Minibinder mutations against a Chloroflexota deazaflavin-dependent oxidoreductase

The site on this target, a nitroreductase family deazaflavin-dependent oxidoreductase from a Chloroflexota bacterium, posed a problem of shape. Its helices and loops offered mostly aromatic and aliphatic side chains, which a 74-residue minibinder had to cover without crowding them or burying unpaired polar groups. All structures and binding outcomes here were estimated by computation, and none was measured.

Target sequence: MANSVAPTRAHDRRAPIARVFGPLARLFNPLAVRLAGSRYVPLWAIIRHRGRRSGRLYATPVAIAHTADALIVPLPFGADADWCRNVLAAGGCVVRWMGSEHQMIEPEIIEDSALPAFAAWERSALSALGIRRFLRVRFAPSSLPTL

Starting binder: EEEEEESDDDAKEQMLFQLMFLQIILELAKKGIISKEEAEELMEELEKSVPKKYRKAFVKLVEEVMEEIEEAQQ

Modelled complex:
Amino acid sequence: MANSVAPTRAHDRRAPIARVFGPLARLFNPLAVRLAGSRYVPLWAIIRHRGRRSGRLYATPVAIAHTADALIVPLPFGADADWCRNVLAAGGCVVRWMGSEHQMIEPEIIEDSALPAFAAWERSALSALGIRRFLRVRFAPSSLPTL
Amino acid sequence: EEEEEESDDDAKEQMLFQLMFLQIILELAKKGIISKEEAEELMEELEKSVPKKYRKAFVKLVEEVMEEIEEAQQ
Repeated sequence: MANSVAPTRAHDRRAPIARVFGPLARLFNPLAVRLAGSRYVPLWAIIRHRGRRSGRLYATPVAIAHTADALIVPLPFGADADWCRNVLAAGGCVVRWMGSEHQMIEPEIIEDSALPAFAAWERSALSALGIRRFLRVRFAPSSLPTL
Repeated sequence: EEEEEESDDDAKEQMLFQLMFLQIILELAKKGIISKEEAEELMEELEKSVPKKYRKAFVKLVEEVMEEIEEAQQ
């Protein structure tokens, strides 16, 4: 039956982690982790967070937009996602972005005020996916003097 | 029902990955690292893994992205 496949069954499919997506995700996963947060992929970052109950460290790749003092992360599954709850509970996180590690503070759930940070095609994509909530995290002052 | 809701979440997650890769292709093309034609080929490969419910929206997004690439490269 279901052979291993990407996490979307909706690729008409046949399996958990659809066969096409699963293998591609595995091939891209090590490379994605190395590329995400690099200078070459400025719209893709890695959020490092620790589970409060498990104590385990996690690294979650995310799409982002940025402003002068913040990163804005779409929440496709809402603020109840484990990584988002971990960041909110900790009052911050470390993010790898543009080749550096950044301490982020003041996490806040925002809604439509996030949209100007995104390009028009990105806003169309957010609309198609029904994404209306975002996590904003601000750069800590020690990270702020980036030039 | 729970399975159907999770299947819809799986489709959304897959579409999000396709959009992340679309962003990467756009940035590479805007920087001239890949050509417009190479970008189009890569986006065609991405489309193959787009869930059926999002395919029409993805095609429209590709058209918007291609227009941005054309403006940036010319």

In the starting model, the binder's first helix ran from the target's P76 and F77 past L129 to V41, L43 and W44. Its third helix lay along the target's W121, S124, A125 and L129.

Trial 1. I24V with V65F was predicted to impair binding severely. In the starting binder, I24 on the first helix had rested against the target's V41, and V65 on the third against its W121. The variant could not be placed reliably. A shorter side chain at 24 or a bulky ring at 65 might have spoiled the fit, but their effects could not be separated.

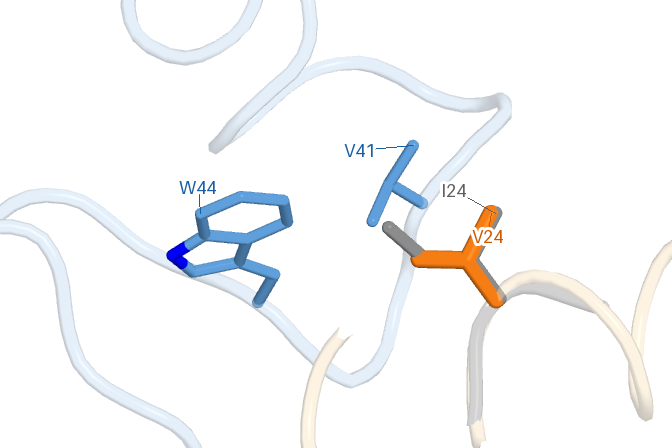
I24V, with the variant overlaid on the earlier pose near target V41 and W44, showing the old side chain in gray, the new in orange and target residues in blue. Dashes in these pictures mark polar contacts in a single prediction; the text goes by what most predictions agree on, which may be fewer bonds.

Trial 2. With L19G, predicted affinity fell sharply. This first-helix leucine had covered the target's A125 and L129, and no dependable pose was found without it. Glycine removes the side chain and also favors helices poorly, so the loss probably reflected missing hydrophobic surface, a less stable helix, or both.

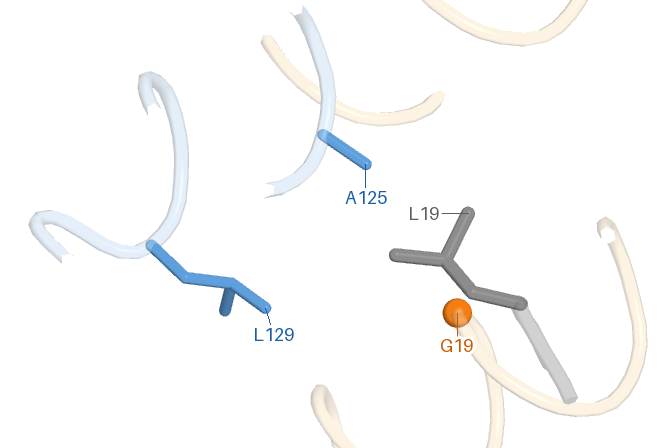
L19G beside target A125 and L129.

Trial 3. A11K and Q14R left predicted binding essentially unchanged. Neither first-helix position held a steady target contact before or after, although the pose shifted. The added positive charges apparently found no lasting partner, and the starting binder remained the best design so far.

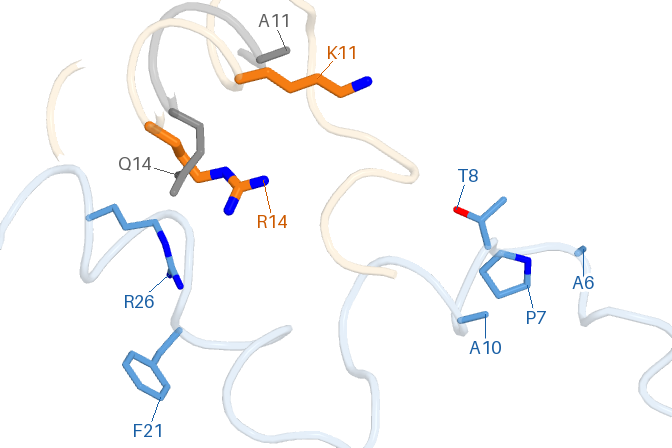
Q14R and A11K, with target residues including T8, A10, F21 and R26.

Trial 4. D10E with Y54F made little difference to computed binding. Binder position 10 stayed clear of the target. On the third helix, F54 met the target's L129 as the tyrosine had, in a shifted pose, suggesting that this contact did not need the hydroxyl. Neither mutation was kept.

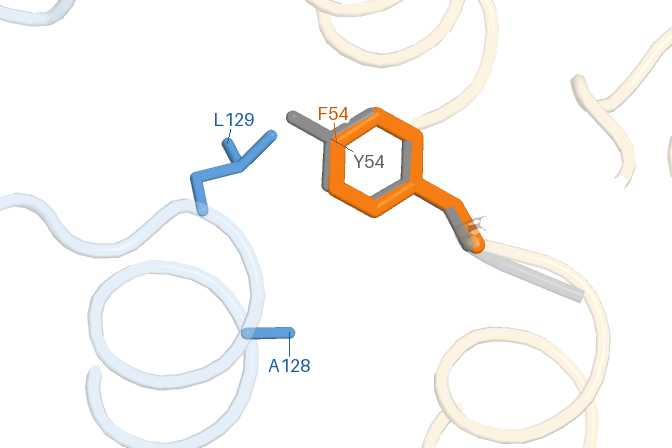
Y54F near target A128 and L129, with the old binder overlaid on the new pose.

Trial 5. M15L reduced predicted binding. The first-helix methionine had lain against the target's L129, whereas the leucine variant had no trustworthy pose. Both residues are hydrophobic, so shape was the likelier cause: a flexible, unbranched chain may settle where a branched one cannot.

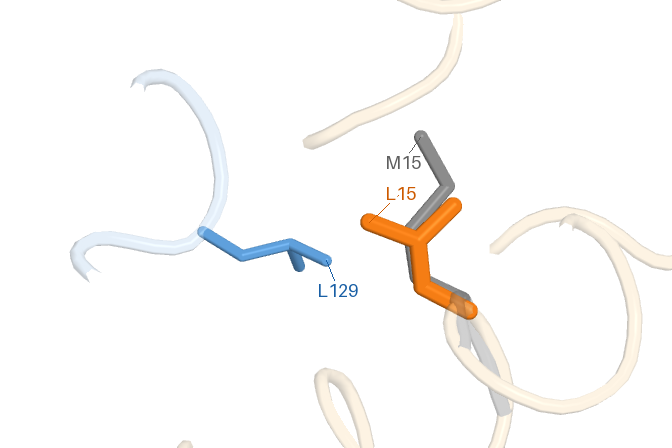
M15L beside target L129, with the variant overlaid on the earlier pose.

Trial 6. Computed binding went down steeply with I24L and E68W. The binder's I24 had contacted the target's V41, while E68, on the third helix, had only grazed its W121. No convincing complex emerged. Either the moved branch at 24 or the large indole at 68 could have been responsible.

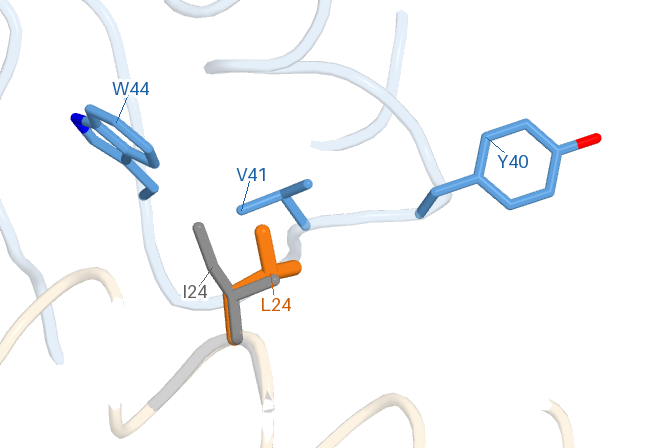
I24L near target Y40, V41 and W44, with the variant overlaid on the earlier pose.

Trial 7. V65S with E68K greatly reduced predicted binding. Both binder positions had faced the target's W121, the valine closely and the glutamate marginally, and the variant's placement was uncertain. Serine gave up nonpolar surface beside the indole while lysine reversed a charge, and either might have been costly.

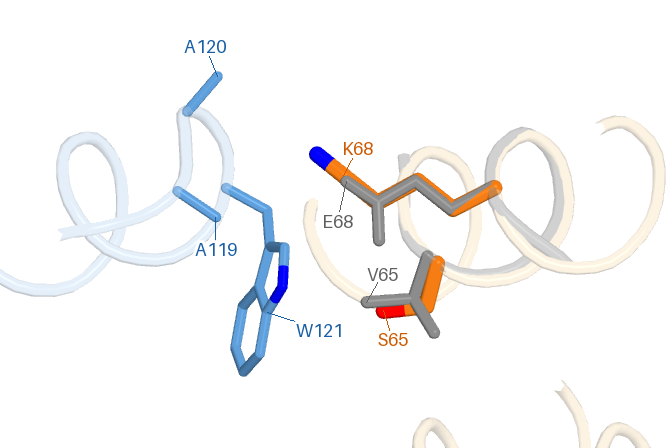
E68K and V65S near target A119, A120 and W121, with the variant overlaid on the earlier pose.

Trial 8. M20W and Q23K were predicted to impair binding heavily. On the first helix, M20 had touched the target's W44, and Q23 had lain against its L43 and W121 while hydrogen bonding to E122. No reliable pose remained. The tryptophan may have been too large, or the lysine's charge poorly suited to largely hydrophobic surroundings.

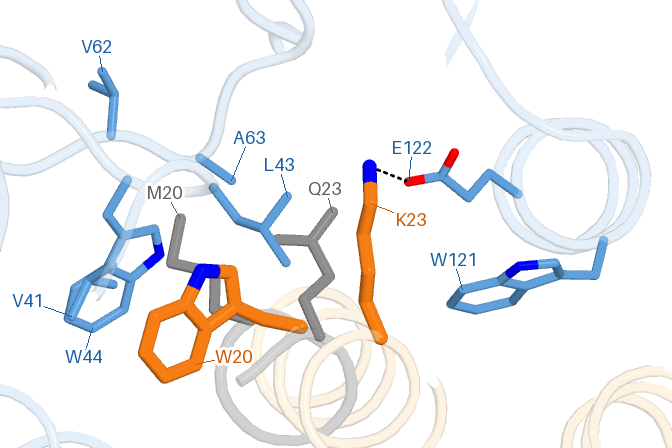
M20W and Q23K among target residues including L43, W44, W121 and E122.

Trial 9. With E2F and M20F, predicted affinity rose. Binder position 2, in a loop, had no steady target contact in either form. As the pose shifted, F20 kept the methionine's contact with the target's W44 and also reached A32. A ring filling this hydrophobic space was the likelier source of the gain, though it was not tested alone. Both mutations were carried forward in the new best design so far.

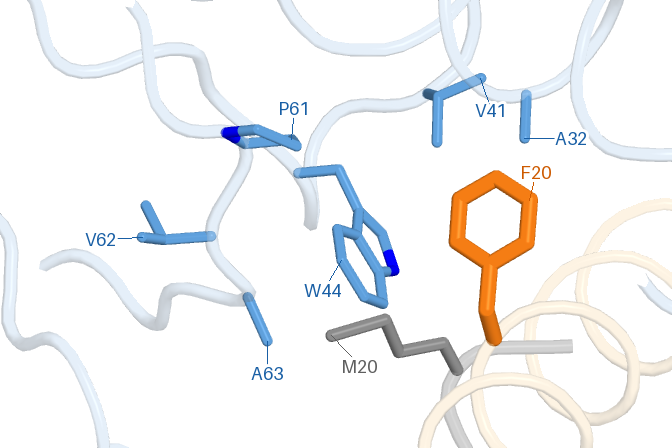
M20F among target residues including A32, V41 and W44.

Trial 10. F21A with Y54L lowered predicted affinity sharply. The binder's F21, on the first helix, had leaned on the target's F28, and its Y54 on the target's L129. With both rings gone, the model could not settle on a pose. Lost aromatic packing was a plausible cause, but could not be assigned to either position.

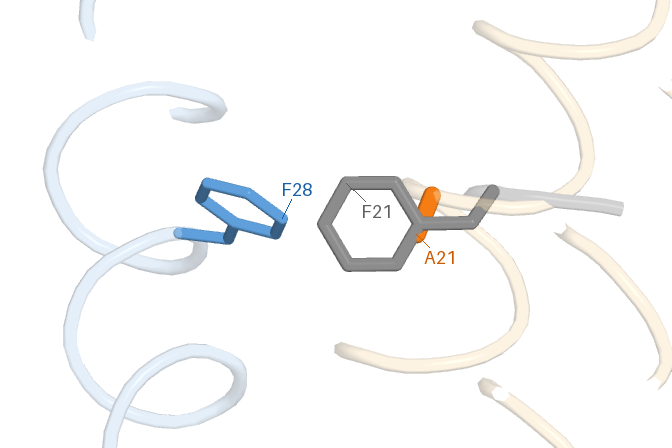
F21A beside target F28.

Trial 11. Predicted binding was much reduced by D9P and E64Y. On the first helix, proline barely reached the target's F77, which D9 had contacted. On the third, Y64 stayed against the target's W121 but lacked the glutamate's hydrogen bond to S124. The binder's F17 also lost touch with the target's F21, so a wider disturbance, from proline's rigid backbone or tyrosine's bulk, seemed possible.

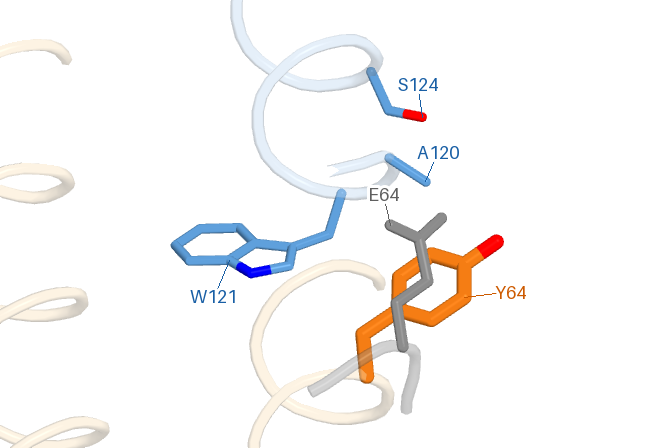
E64Y near target A120, W121 and S124.

Trial 12. Q23S was predicted to improve binding. The binder's glutamine had contacted the target's L43 and W121. Serine kept L43, gave up W121 and formed a hydrogen bond with the target's W44, in a shifted pose. A small polar side chain seemed to suit this spot, perhaps by satisfying a polar group without crowding its neighbors. The mutation joined the best design so far.

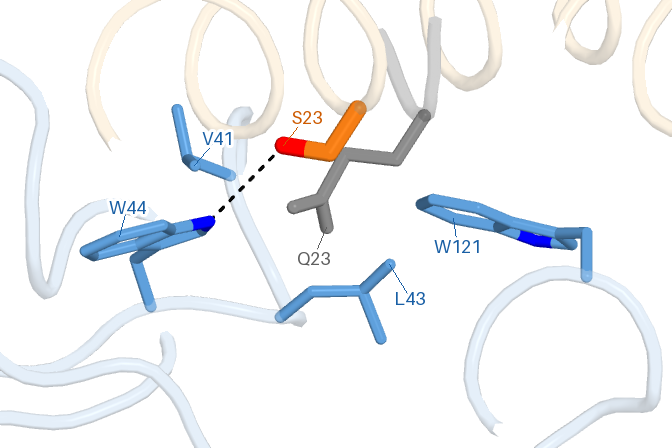
Q23S among target V41, L43, W44 and W121.

Trial 13. I24R with A57M sent computed binding far down. The binder's I24 had sat against the target's V41, and A57, on the third helix, had just brushed its A128. The variant had no credible pose. A charge beside valine or crowding near alanine could explain this. Every replacement of I24 had now fared badly, though always alongside another mutation.

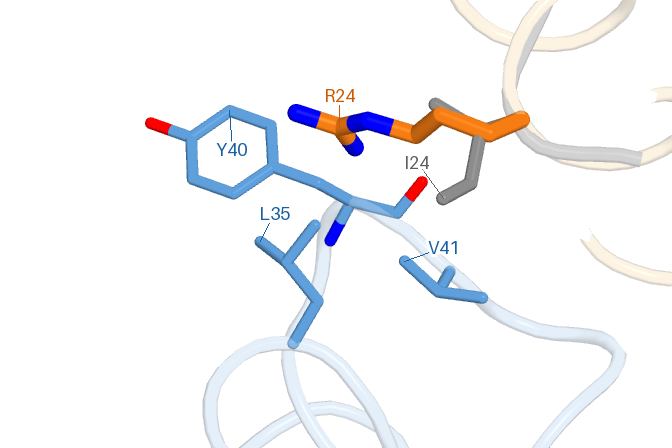
I24R near target L35, Y40 and V41, with the variant overlaid on the earlier pose.

Trial 14. Predicted binding was about the same with F21K and E64D, which were not kept. The pose shifted, and the binder's K21 gave up the contact with the target's F28. D64 still touched the target's W121 but made no hydrogen bond to S124. Both lost interactions therefore looked dispensable here. That cast some suspicion on Y54L in trial 10, although the background and the replacement at 21 differed.

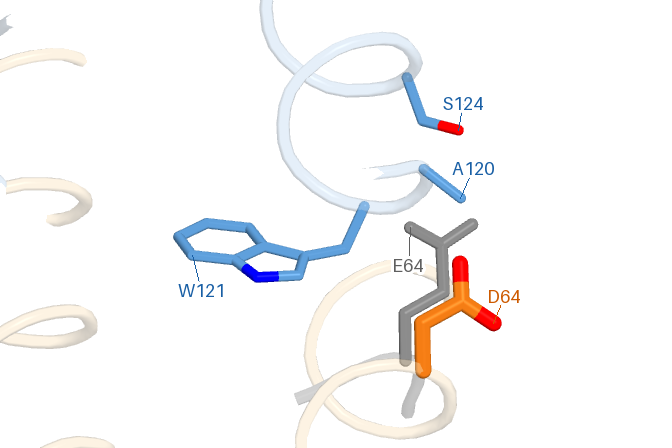
E64D near target A120, W121 and S124.

Trial 15. Computed binding went up with K31R and S49Y. On the first helix, K31 had scarcely reached the target's R39, whereas arginine hydrogen bonded to its backbone. In a binder loop, S49 had only skimmed the target's F21, whereas tyrosine spread over F21, G22 and P23. Flat rings pack well against glycine and proline, and arginine is a versatile donor, so either could have contributed. Both entered the best design so far.

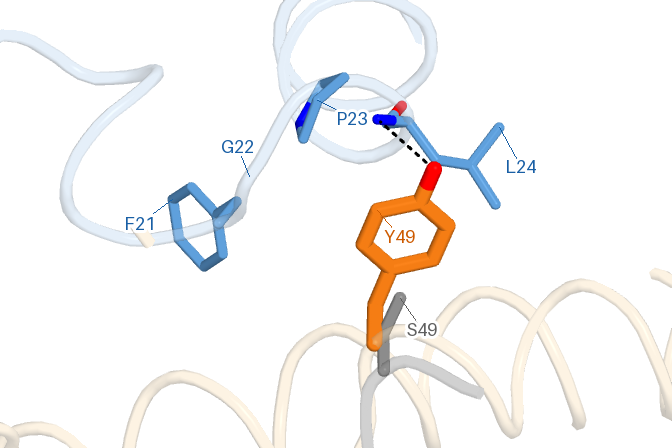
S49Y beside target F21, G22, P23 and L24.

Trial 16. E1S and Q14L left predicted affinity about level and were set aside. The binder's first residue stayed away from the target. Q14 had by now acquired a hydrogen bond to the backbone of the target's F21, which leucine could not make, while the binder's F20 gained contact with the target's F28. The bond was apparently minor, or its loss was offset.

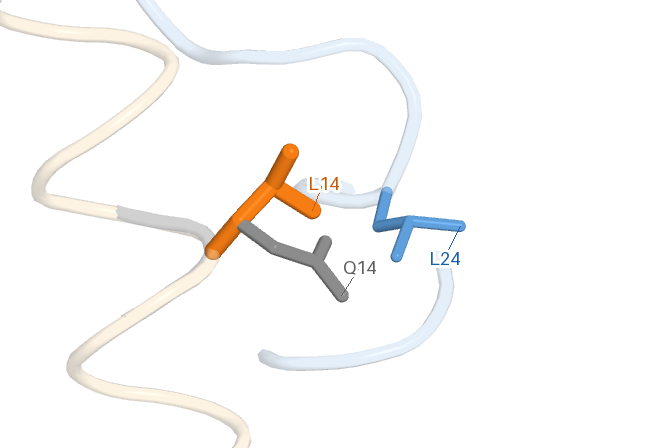
Q14L near target L24, with the old binder overlaid on the new pose.

Trial 17. E27T with E68D was predicted to impair binding. T27, on the first helix, retained the contact with the target's P42. E68 had been hydrogen bonded to the target's W121, but the shorter aspartate hardly reached it, and the binder's L22 also lost W121. The binder's K12 gained a hydrogen bond to the target's L129 backbone, evidently too little to compensate. A looser hold on W121 was a plausible cause, though T27 could not be excluded.

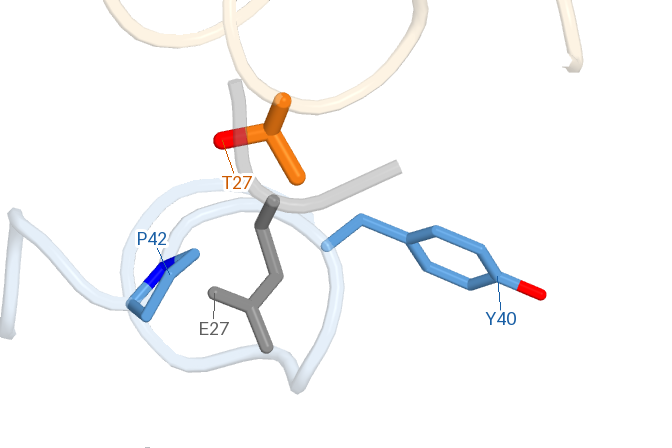
E27T beside target Y40 and P42.

Trial 18. With Q14L and L61I, computed binding hardly moved, and neither was kept. The binder's L14 again lacked the bond to the target's F21 backbone. On the third helix, I61 covered the target's W121, S124 and A125 just as leucine had, suggesting that this patch accepted either branching pattern.

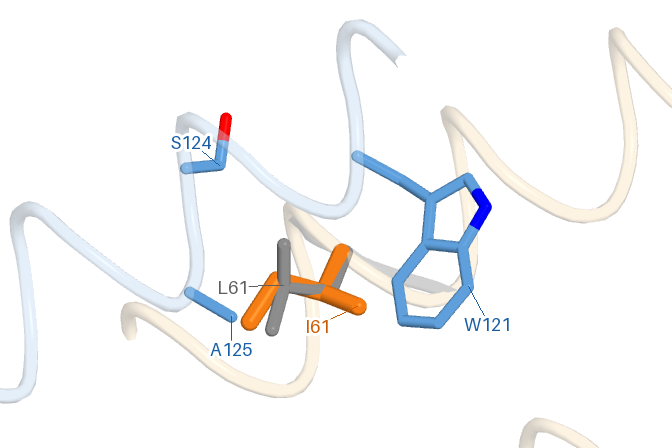
L61I against target W121, S124 and A125, with the old binder overlaid on the new pose.

The best design overall came from trial 15 and carried E2F, M20F, Q23S, K31R and S49Y. Its predicted binding was far better than the starting binder's, and its interface was modelled with confidence.

Final binder: EFEEEESDDDAKEQMLFQLFFLSIILELAKRGIISKEEAEELMEELEKYVPKKYRKAFVKLVEEVMEEIEEAQQ

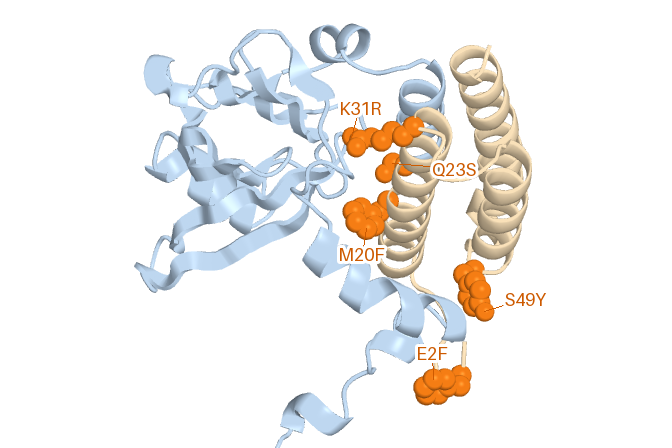
The whole final complex, with the target in pale blue, the binder in pale orange and side chains that differ from the start as orange spheres.

The predictions favored a hydrophobic first helix with closely fitted side chains: methionine at binder position 15 against the target's L129, leucine at 19 against A125, and probably isoleucine at 24 against V41. Position 23 did best with a small serine hydrogen bonding to the target's W44. Paired mutations also supported phenylalanine at 20 among the target's A32, A36, V41 and W44, arginine at 31 toward the R39 backbone, and tyrosine at 49 over F21, G22 and P23.

On the binder's third helix, the predictions favored an aromatic ring at 54 beside the target's L129, and leucine or isoleucine at 61, valine at 65 and glutamate at 68 around its W121. Binder positions 14 and 21 appeared more forgiving. The clearest substitutions to avoid were glycine at 19 and leucine at 15. Proline at 9, tryptophan at 20, positive charge at 23 or 24, and large rings at 64, 65 or 68 were also disfavored, though only on the evidence of paired mutations.